# Mutating a nanobody against a DNA alkylation repair enzyme

The starting design was a 116-residue nanobody whose CDR loops lay against a largely helical surface of its target, a DNA alkylation repair enzyme from Actinomycetes. All structures and effects described here came from structure prediction, with no binding measured.

Target sequence: MSVTGAGTAGEPRSALADEVMGRLTASYAAAADPARAAAARAYMKDVAPFLGIPTPERRVLSRAVLQGTPRPDEDDCTALALRCWRLPEREYHYFAVDYLRRHAGRLSSGFLPVARHLVRTVSWWDTVDLLAAHVVGGLVAADRGLAAEMDVWIADDDLWVVRTALLHQLRHKERTDTARLFAYCLRQSGHGDFFVRKAIGWCLREYAKTDPDAVRDFLERERGRFAPLSVREALKNITARHSGAGARRPAVPHAGPRPPRTV

Starting nanobody: QVQLVESGGGLVQPRGSLRLSCAASGFTDGIYYMSWYRQAPGKEREMVSTINLISGSTNYSDSVKGRFTISRDNAKNTVYLHMNSLKPEDTAVYYCNADTMYSNPWGQGTQVTVSS

Predicted structure:
């Protein structure tokens, strides 16, 4: 069934989600802090309102909310995620993402439309990147046929869907489909958006931990196609390969420390 | 808005061990890498170790591989550098650094001195 942003059409029934949502909303509302909410909202560029619960406290509350609850099935995960996403405050979205991450191994390829909906709804890097790496990446790792869906996502008009396709292999390491990784970077190399450019750099930087020579070779051939931001990010953790000349390039400077303020 | 505080530095004998801590506070959900750097007197700052907080993967400079381990405590937003088999060459100020979506804040540094 197709998932929409319009409401409960196609949402499965779930007694587990009913119980968890009751506990969750009571617990999180009681912990709300308007001053912290204003600061968090500003940091996330007003993408959503916040309750103002810092992540360590939120996770303690979440553990208490989930105490004694049974292991979910996929319908439970779907219902819970969609209900959290319909609430305005961002901490509910974070709860859903944490829940989905914890249970990602229980999700089938049928969950991909739900994941796409979450990625496209109230989108910002704080939810999208975790959904990409853990949920979408987990689905593709478990069912490699879903790579064909990622070929569609990389060409999407929604930059957050594009960013998800770029980042979904962040945890795949030796199992990374390198042909697709590089092809996706090239497919979007002309994109002007900061988050797409950053994602290109980031996915290459991460894969370089597994196969730095592959990333170096790719960038030697193709770096002129990419924004400087993408190239700088990609190279942060790679040493320039020795070309037989004996001299090495100086390390790319990291942002230097800001000196501590004195009286 | 992310603030980093290092601790755990000090004076240690050669072949000794230390554990450095870097506690992150503020809006830590945006941190995707935490790294340790060091700077010895008269030398350039160099990367020691890094951890990807999304993937969990780690990286080490060749000079510390097999002797140092980076780890994290997700519940406390803290990253550790476990330093073993310390050498006088490890003497430096150790800095914590975060890569966030918008900025790359640094801690104030903690001194590690390995006596000869």
């Amino acid at each position: 069934m197709s998932v929409t942003g319009a409401g409960t059409a196609g949402e499965p029934r779930s007694a587990l989600a009913d119980e968890v949502m009751g506990r969750l909303t009571a617990s999180y509302a009681a912990a709300a802090d308007p001053a912290r909410a204003a600061a968090a909202r500003a940091y996330m560029k007003d993408v959503a309102p916040f309750l103002g619960i810092p992540t360590p406290e939120r996770r303690v509350l979440s553990r208490a909310v989930l105490q004694g609850t049974p292991r979910p099935d996929e319908d439970d995960c779907t219902a819970l995620a969609l209900r959290c996403w319909r609430l305005p405050e961002r901490e509910y979205h974070y709860f859903a993402v944490d829940y989905l991450r914890r249970h990602a191994g229980r999700l089938s390829s049928g969950f991909l439309p739900v994941a796409r909906h979450l990625v496209r709804t109230v989108s910002w890097w704080d939810t999208v990147d975790l959904l990409a790496a853990h949920v979408v990446g987990g689905l593709v790792a478990a069912d490699r046929g879903l790579a064909a869906e990622m070929d569609v996502w990389i060409a999407d008009d929604d930059l957050w869907v594009v960013r998800t396709a770029l980042l979904h292999q962040l945890r795949h390491k030796e199992r990374t489909d390198t042909a697709r990784l590089f092809a996706y970077c090239l497919r979007q190399s002309g994109h002007g958006d900061f988050f797409v450019r950053k994602a290109i750099g980031w996915c290459l930087r991460e894969y370089a931990k597994t196969d730095p020579d592959a990333v170096r070779d790719f960038l030697e051939r193709e770096r002129g196609r990419f924004a400087p931001l993408s190239v700088r990010e990609a190279l942060k953790n790679i040493t320039a390969r020795h070309s037989g000349a004996g001299a090495r390039r100086p390390a790319v400077p990291h942002a230097g420390p800001r000196p501590p303020r004195t009286v | 808005q992310v603030q980093l505080v290092e601790s755990g530095g000090g004076l240690v004998q050669p072949r000794g061990s230390l554990r450095l801590s870097c506690a992150a506070s503020g809006f830590t959900d945006g941190i995707y890498y935490m790294s340790w750097y060091r700077q010895a007197p008269g030398k350039e700052r160099e990367m020691v170790s890094t951890i990807n907080l999304i993937s969990g993967s780690t990286n080490y400079s060749d000079s510390v591989k097999g002797r140092f381990t980076i780890s994290r405590d997700n519940a406390k937003n803290t990253v550790y550098l476990h330093m073993n088999s310390l050498k006088p060459e490890d003497t430096a100020v150790y800095y914590c650094n975060a890569d966030t979506m918008y900025s790359n804040p640094w801690g104030q540094g903690t001194q590690v001195t390995v006596s000869s």

Residues are numbered sequentially along each chain, not by an antibody scheme. CDR1 reached target Tyr43 and Trp202, CDR2 gathered around target Glu206, and CDR3 met target Trp125, Phe194, Phe195, Arg205 and Lys236. Each step mutated the parent, the best nanobody so far. Mutated residues are always the nanobody's, and their partners the target's.

## Step 1: Gly30→Asn + Ser55→Tyr + Tyr102→Leu + Asn104→Phe

Gly30 in CDR1 grazed Trp125. Ser55 in CDR2 hydrogen-bonded to Glu206 and, through a backbone bond, to Arg171. In CDR3, Tyr102 lay against Trp125 and hydrogen-bonded to it, while Asn104 touched His254.

The set was predicted to impair binding greatly and was dropped. No reliable pose emerged, so the cause was uncertain, though leucine could not supply Tyr102's hydroxyl.

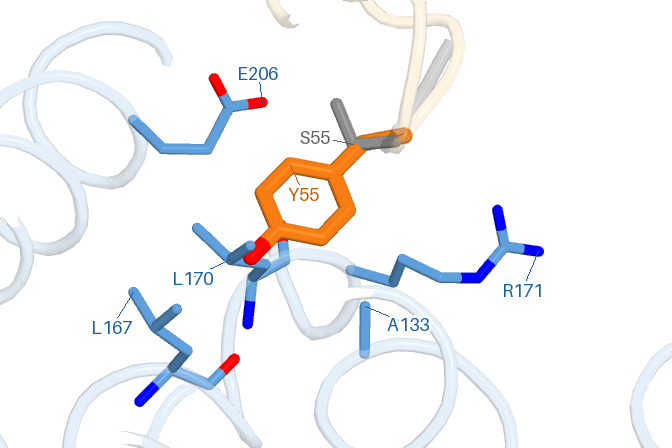
Ser55→Tyr overlaid on the parent's pose near target Arg171 and Glu206, with the old side chain gray, the new one orange and target residues blue. In every panel, a dashed line is a polar contact in that particular model; some don't hold up in repeat predictions, and the text doesn't count them.

## Step 2: Asp99→Gln + Tyr102→Trp

Asp99 in CDR3 formed salt bridges with Arg205 and Lys236, and Tyr102 engaged Trp125.

Predicted binding was severely impaired, and the parent stayed. The variant could not be placed confidently. Neutral glutamine may have suited the basic patch poorly, or tryptophan may have been too bulky.

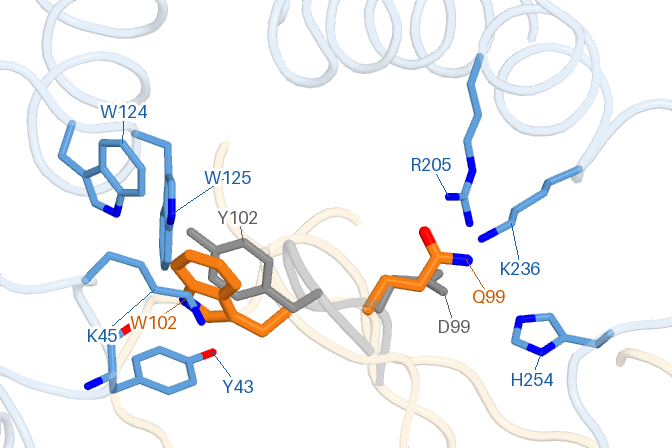
Tyr102→Trp + Asp99→Gln on the parent's pose, with target Trp125, Arg205 and Lys236.

## Step 3: Asp29→Ser + Asn52→Phe + Ile54→Leu + Met101→Gly

Asp29 in CDR1 hydrogen-bonded to Thr55 of the target. In CDR2, Asn52 hydrogen-bonded to Glu206, while Ile54 touched Leu130 and Trp202 and made a backbone hydrogen bond with His134. Met101 in CDR3 nestled among Trp125, Phe194 and Phe195.

These mutations were predicted to impair binding heavily and were discarded. The pose was unresolved. Glycine would leave the aromatic cluster unfilled, one plausible cause among several.

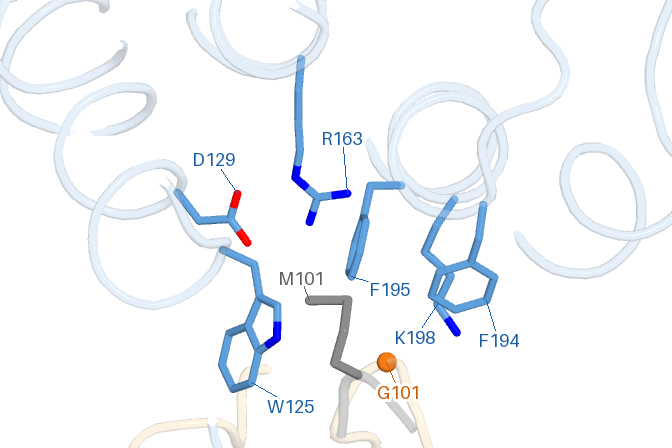
Met101→Gly on the parent's pose, with target Trp125, Phe194 and Phe195.

## Step 4: Asp29→Met + Tyr33→Trp

Asp29 bonded to target Thr55. Tyr33, also in CDR1, rested on Trp202 and Arg205 and hydrogen-bonded to Glu206.

The pair was predicted to improve binding and became the parent. Met29 now touched Tyr94, and Trp33 kept Trp202 and Arg205 without the hydrogen bond. Nanobody Tyr32 gained packing against target Asp129, and target Trp202 exchanged contact with nanobody Ile54 for Met101. Added nonpolar surface probably outweighed the lost polar bonds, though neither mutation was tested alone.

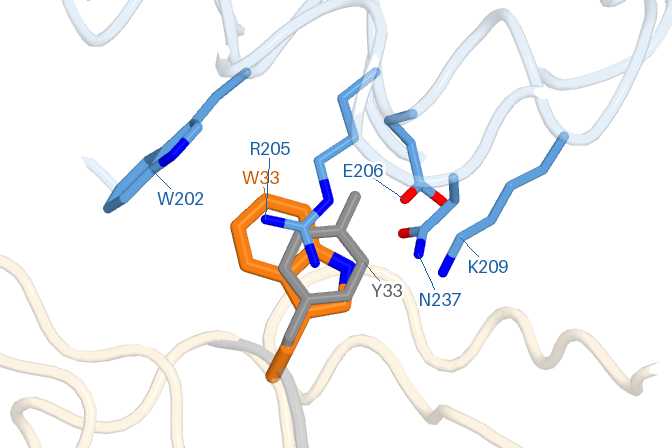
Tyr33→Trp beside target Trp202, Arg205 and Glu206.

## Step 5: Tyr32→Trp + Tyr102→Pro

Tyr32 in CDR1 sat among Trp125, Asp129 and Trp202, hydrogen-bonding to Asp129. Tyr102 touched Lys45 as well as Trp125.

A large impairment of binding was predicted, so neither was kept. No dependable pose was found. Both hydroxyls were gone, and proline may also have distorted CDR3.

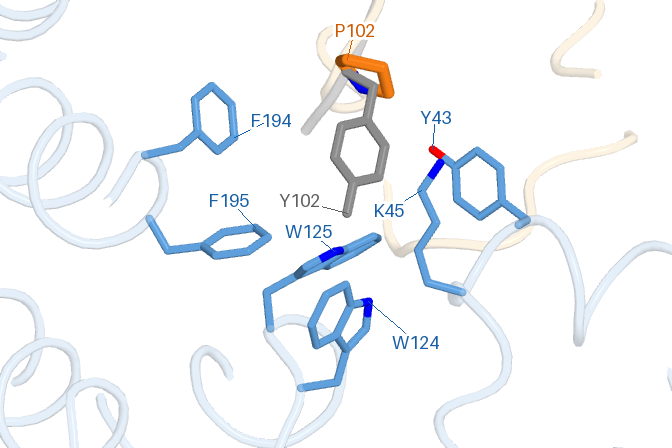
Tyr102→Pro on the parent's pose, with target Lys45 and Trp125.

## Step 6: Ser55→Leu + Asp99→Ser

Ser55 bonded to Arg171 and Glu206, and Asp99 paired with Arg205 and Lys236.

This variant was predicted to impair binding sharply and was set aside. The nanobody shifted: Leu55 lay against Leu170, Arg171 and Glu206, Ser99 had no stable partner, and nanobody Asn52 and Ser57 lost their hydrogen bonds to target Glu206. The new packing apparently could not repay the lost salt bridges and hydrogen bonds.

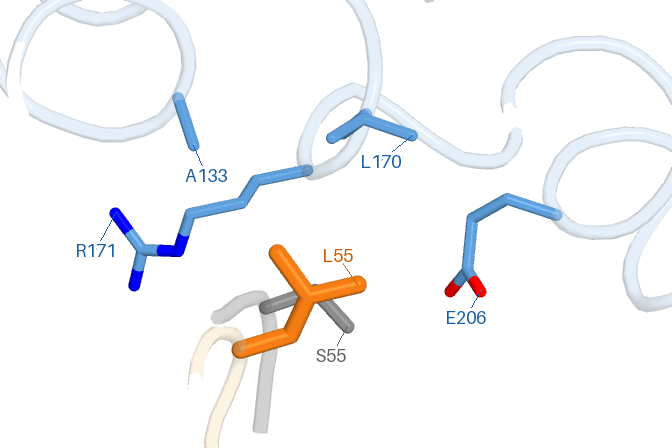
Ser55→Leu beside target Leu170, Arg171 and Glu206.

## Step 7: Gly30→Leu + Ser55→Glu + Ser57→Lys + Asn59→Leu

Gly30 skimmed Trp125. In CDR2, Ser55 bonded to Arg171, both serines bonded to Glu206, and Asn59 touched Lys209.

The combination was rejected, being predicted to impair binding greatly. Its placement was uncertain. Charge repulsion was possible, with Glu55 near target Glu206 and Lys57 near target Lys209.

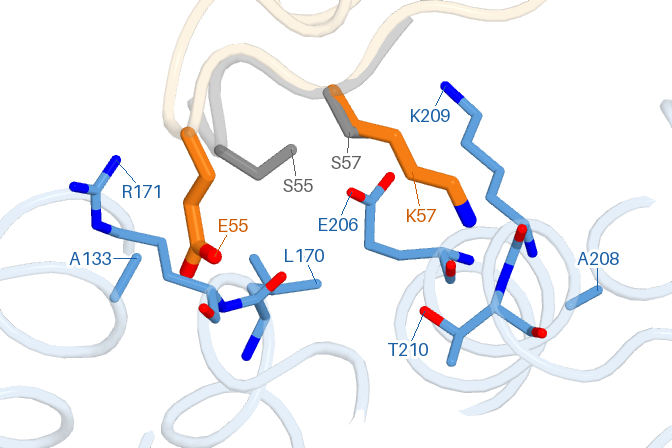
Ser55→Glu + Ser57→Lys on the parent's pose, with target Arg171, Glu206 and Lys209.

## Step 8: Asn52→Tyr + Tyr102→Thr

Asn52 touched and hydrogen-bonded to Glu206, as Tyr102 did with Trp125.

Binding was predicted to be badly impaired, and the parent stood. The model settled on no clear pose. A ring at 52 may have crowded Glu206, while threonine was probably too short to replace Tyr102.

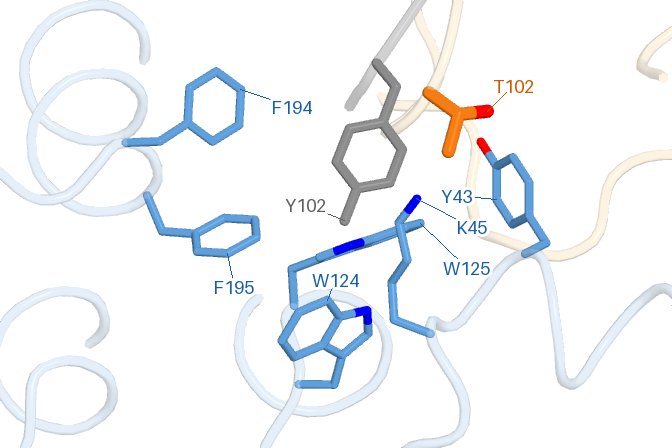
Tyr102→Thr on the parent's pose, with target Lys45 and Trp125.

## Step 9: Phe27→Leu + Trp33→Asp + Ser57→Asp + Tyr102→Phe

Phe27 in CDR1 contacted Ala40, Tyr43 and Met44, and Trp33 covered Trp202 and Arg205. Ser57 bonded to Glu206, and Tyr102 to Trp125.

Together these were predicted to impair binding severely, and none was retained. With no trustworthy pose, lost aromatic packing and new acids near Glu206 were both suspects. The cost of removing Tyr102's hydroxyl could not be separated out.

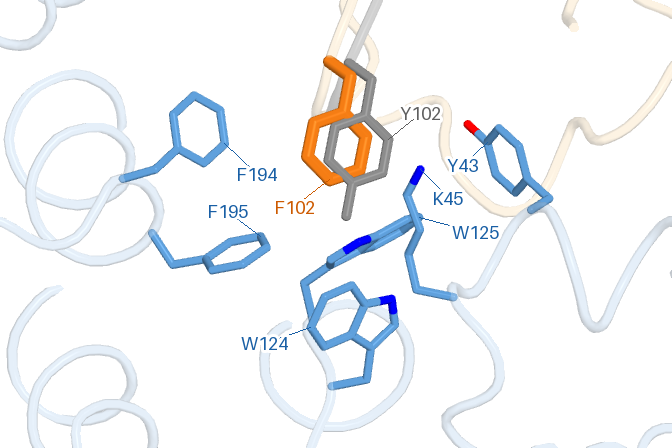
Tyr102→Phe beside target Lys45 and Trp125.

## Step 10: Gly30→Trp + Asn52→Gln + Ile54→Tyr + Ser57→Asn

Gly30 lay at the edge of Trp125, Asn52 and Ser57 bonded to Glu206, and Ile54 met Leu130 and His134.

The prediction was for greatly impaired binding, leaving the parent unchanged. Docking was unreliable. Every replacement was larger, which suggested crowding.

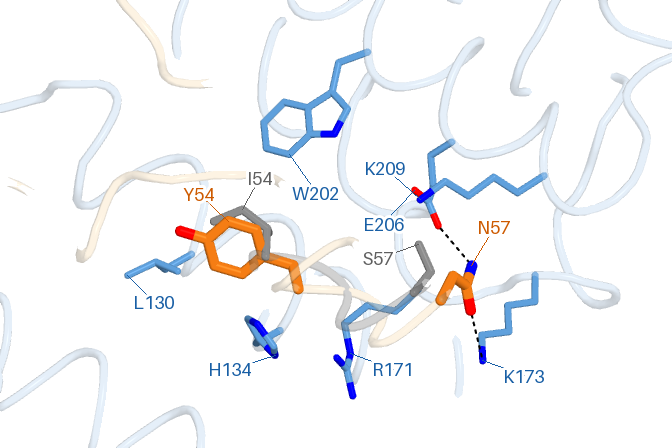
Ile54→Tyr + Ser57→Asn with target Leu130, His134 and Glu206.

## Step 11: Thr50→Tyr + Asn104→Trp

Thr50 in CDR2 only brushed Lys209 and Asn237, as Asn104 did Lys236 and Arg258.

The pair was predicted to impair binding heavily and was abandoned. No convincing pose remained, and the weak original contacts did not explain the loss. Large rings may simply not have fitted.

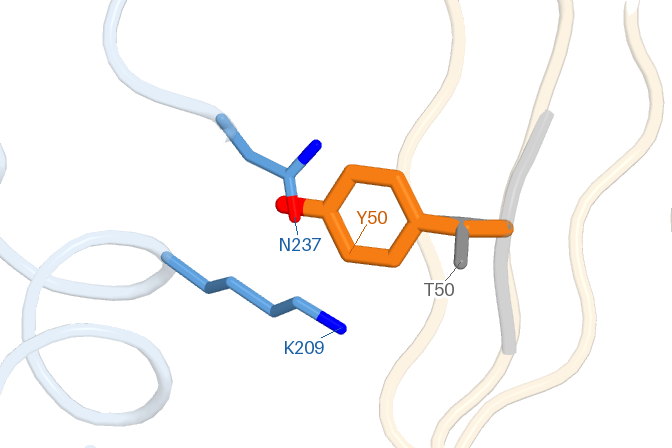
Thr50→Tyr on the parent's pose, with target Lys209 and Asn237.

## Step 12: Asn52→Leu + Ser55→Thr + Ser103→Gly + Asn104→Asp

Asn52 and Ser55 bonded to Glu206, and Ser55 also to Arg171. In CDR3, Ser103 had no lasting partner, and Asn104 lightly touched Lys236 and Arg258.

This set was predicted to improve binding and became the parent. Leu52 rested against Glu206 and Thr55 against Arg171, without the former hydrogen bonds, while Gly103 stayed free. Asp104 formed a salt bridge with Lys236, which also gained a hydrogen bond from nanobody Asn97 and closer packing from nanobody Asp99. Both aspartates lay near the like-charged target Glu233. The network around Lys236 may have outweighed that repulsion, but no single mutation could be credited.

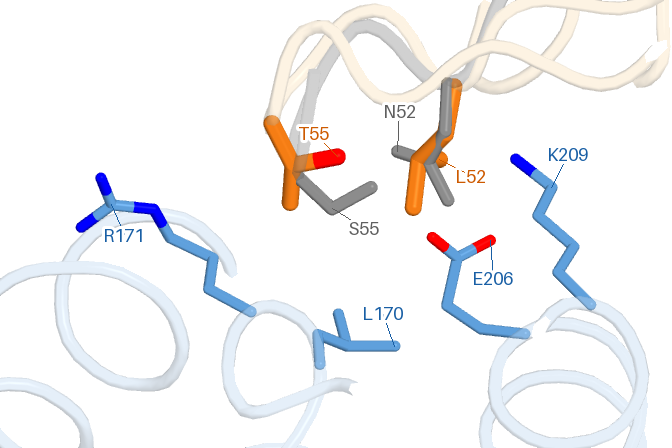
Ser55→Thr + Asn52→Leu beside target Arg171 and Glu206.

## Step 13: Tyr32→Trp + Tyr102→Val

Tyr32 bonded to Asp129 while touching Trp125 and Trp202, and Tyr102 bonded to Trp125.

Predicted binding was greatly impaired, so the parent remained. The pose was indeterminate. As in step 5, both tyrosines were replaced together, leaving their separate importance unknown.

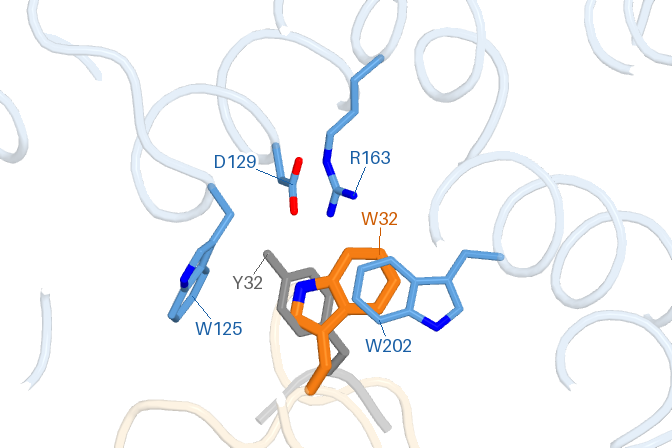
Tyr32→Trp among target Trp125, Asp129 and Trp202.

## Step 14: Phe27→Tyr + Gly30→Asp + Thr55→Asn + Asn59→His

Phe27 leaned on Ala39 and Tyr43, and Gly30 grazed Tyr43 and Trp125. Nanobody Thr55 touched Arg171, and Asn59 touched Lys209.

These changes were predicted to impair binding sharply and were not kept. No firm pose was available to explain why. Position 30 may have lacked room for a side chain.

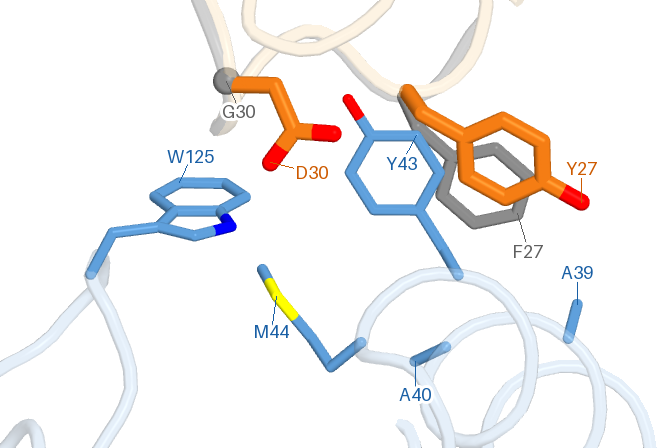
Phe27→Tyr + Gly30→Asp on the parent's pose, with target Ala39, Tyr43 and Trp125.

## Step 15: Leu52→Val + Tyr102→Asp

Leu52 rested against Glu206, and Tyr102 held Trp125.

A large impairment of binding was predicted, and the pair was discarded. The model could not position the variant reliably. Aspartate probably made a poor substitute for a ring against tryptophan, though valine may have contributed.

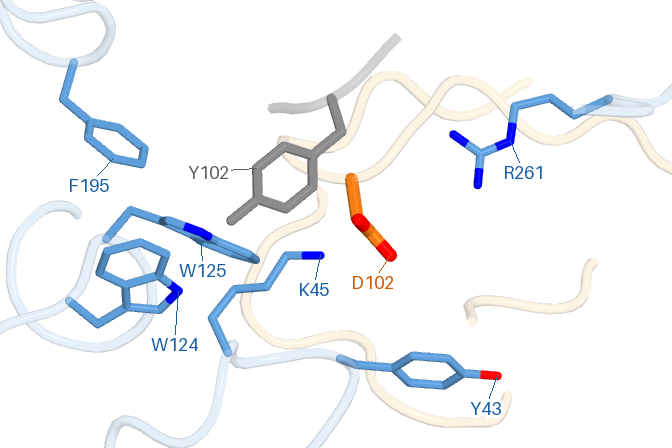
Tyr102→Asp beside target Lys45 and Trp125.

## The resulting nanobody

The best design came from step 12 and carried Asp29→Met + Tyr33→Trp + Asn52→Leu + Ser55→Thr + Ser103→Gly + Asn104→Asp. It was predicted to improve binding greatly over the start, with a confidently modelled interface.

Final nanobody: QVQLVESGGGLVQPRGSLRLSCAASGFTMGIYWMSWYRQAPGKEREMVSTILLITGSTNYSDSVKGRFTISRDNAKNTVYLHMNSLKPEDTAVYYCNADTMYGDPWGQGTQVTVSS

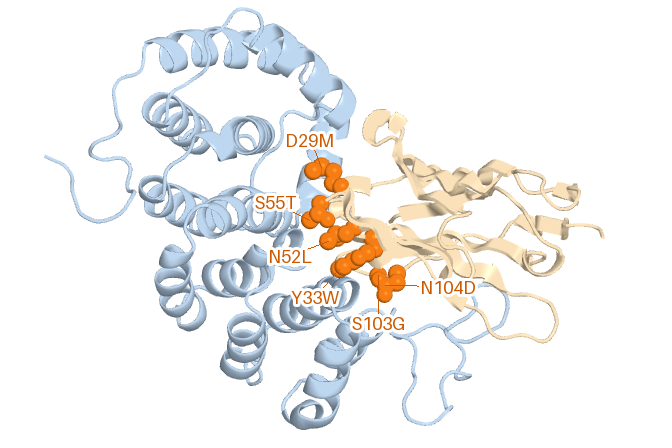
The final complex, with the target pale blue, the nanobody pale orange and side chains differing from the start as orange spheres.

## What this target wants from a binder

The predictions favored aromatic and nonpolar side chains against the target's aromatic patches: nanobody Phe27 at target Tyr43, Met29 at Tyr94, Trp33 at Trp202 and Arg205, and Met101 among Trp125, Phe194 and Phe195. They also favored keeping nanobody Tyr32 and Tyr102, which combined packing with hydrogen bonds to target Asp129 and Trp125, respectively. Target Arg205 and Lys236 suited acidic partners, supplied by nanobody Asp99 and, for Lys236, Asp104. CDR2 did best with Leu52, Ile54, Thr55 and Ser57, the last bonding to target Glu206.

The predictions disfavored variants that replaced nanobody Gly30, Tyr32 or Tyr102, neutralized Asp99, or put aromatic rings or charges into CDR2. Because mutations always came in groups, these preferences are inferences from combinations.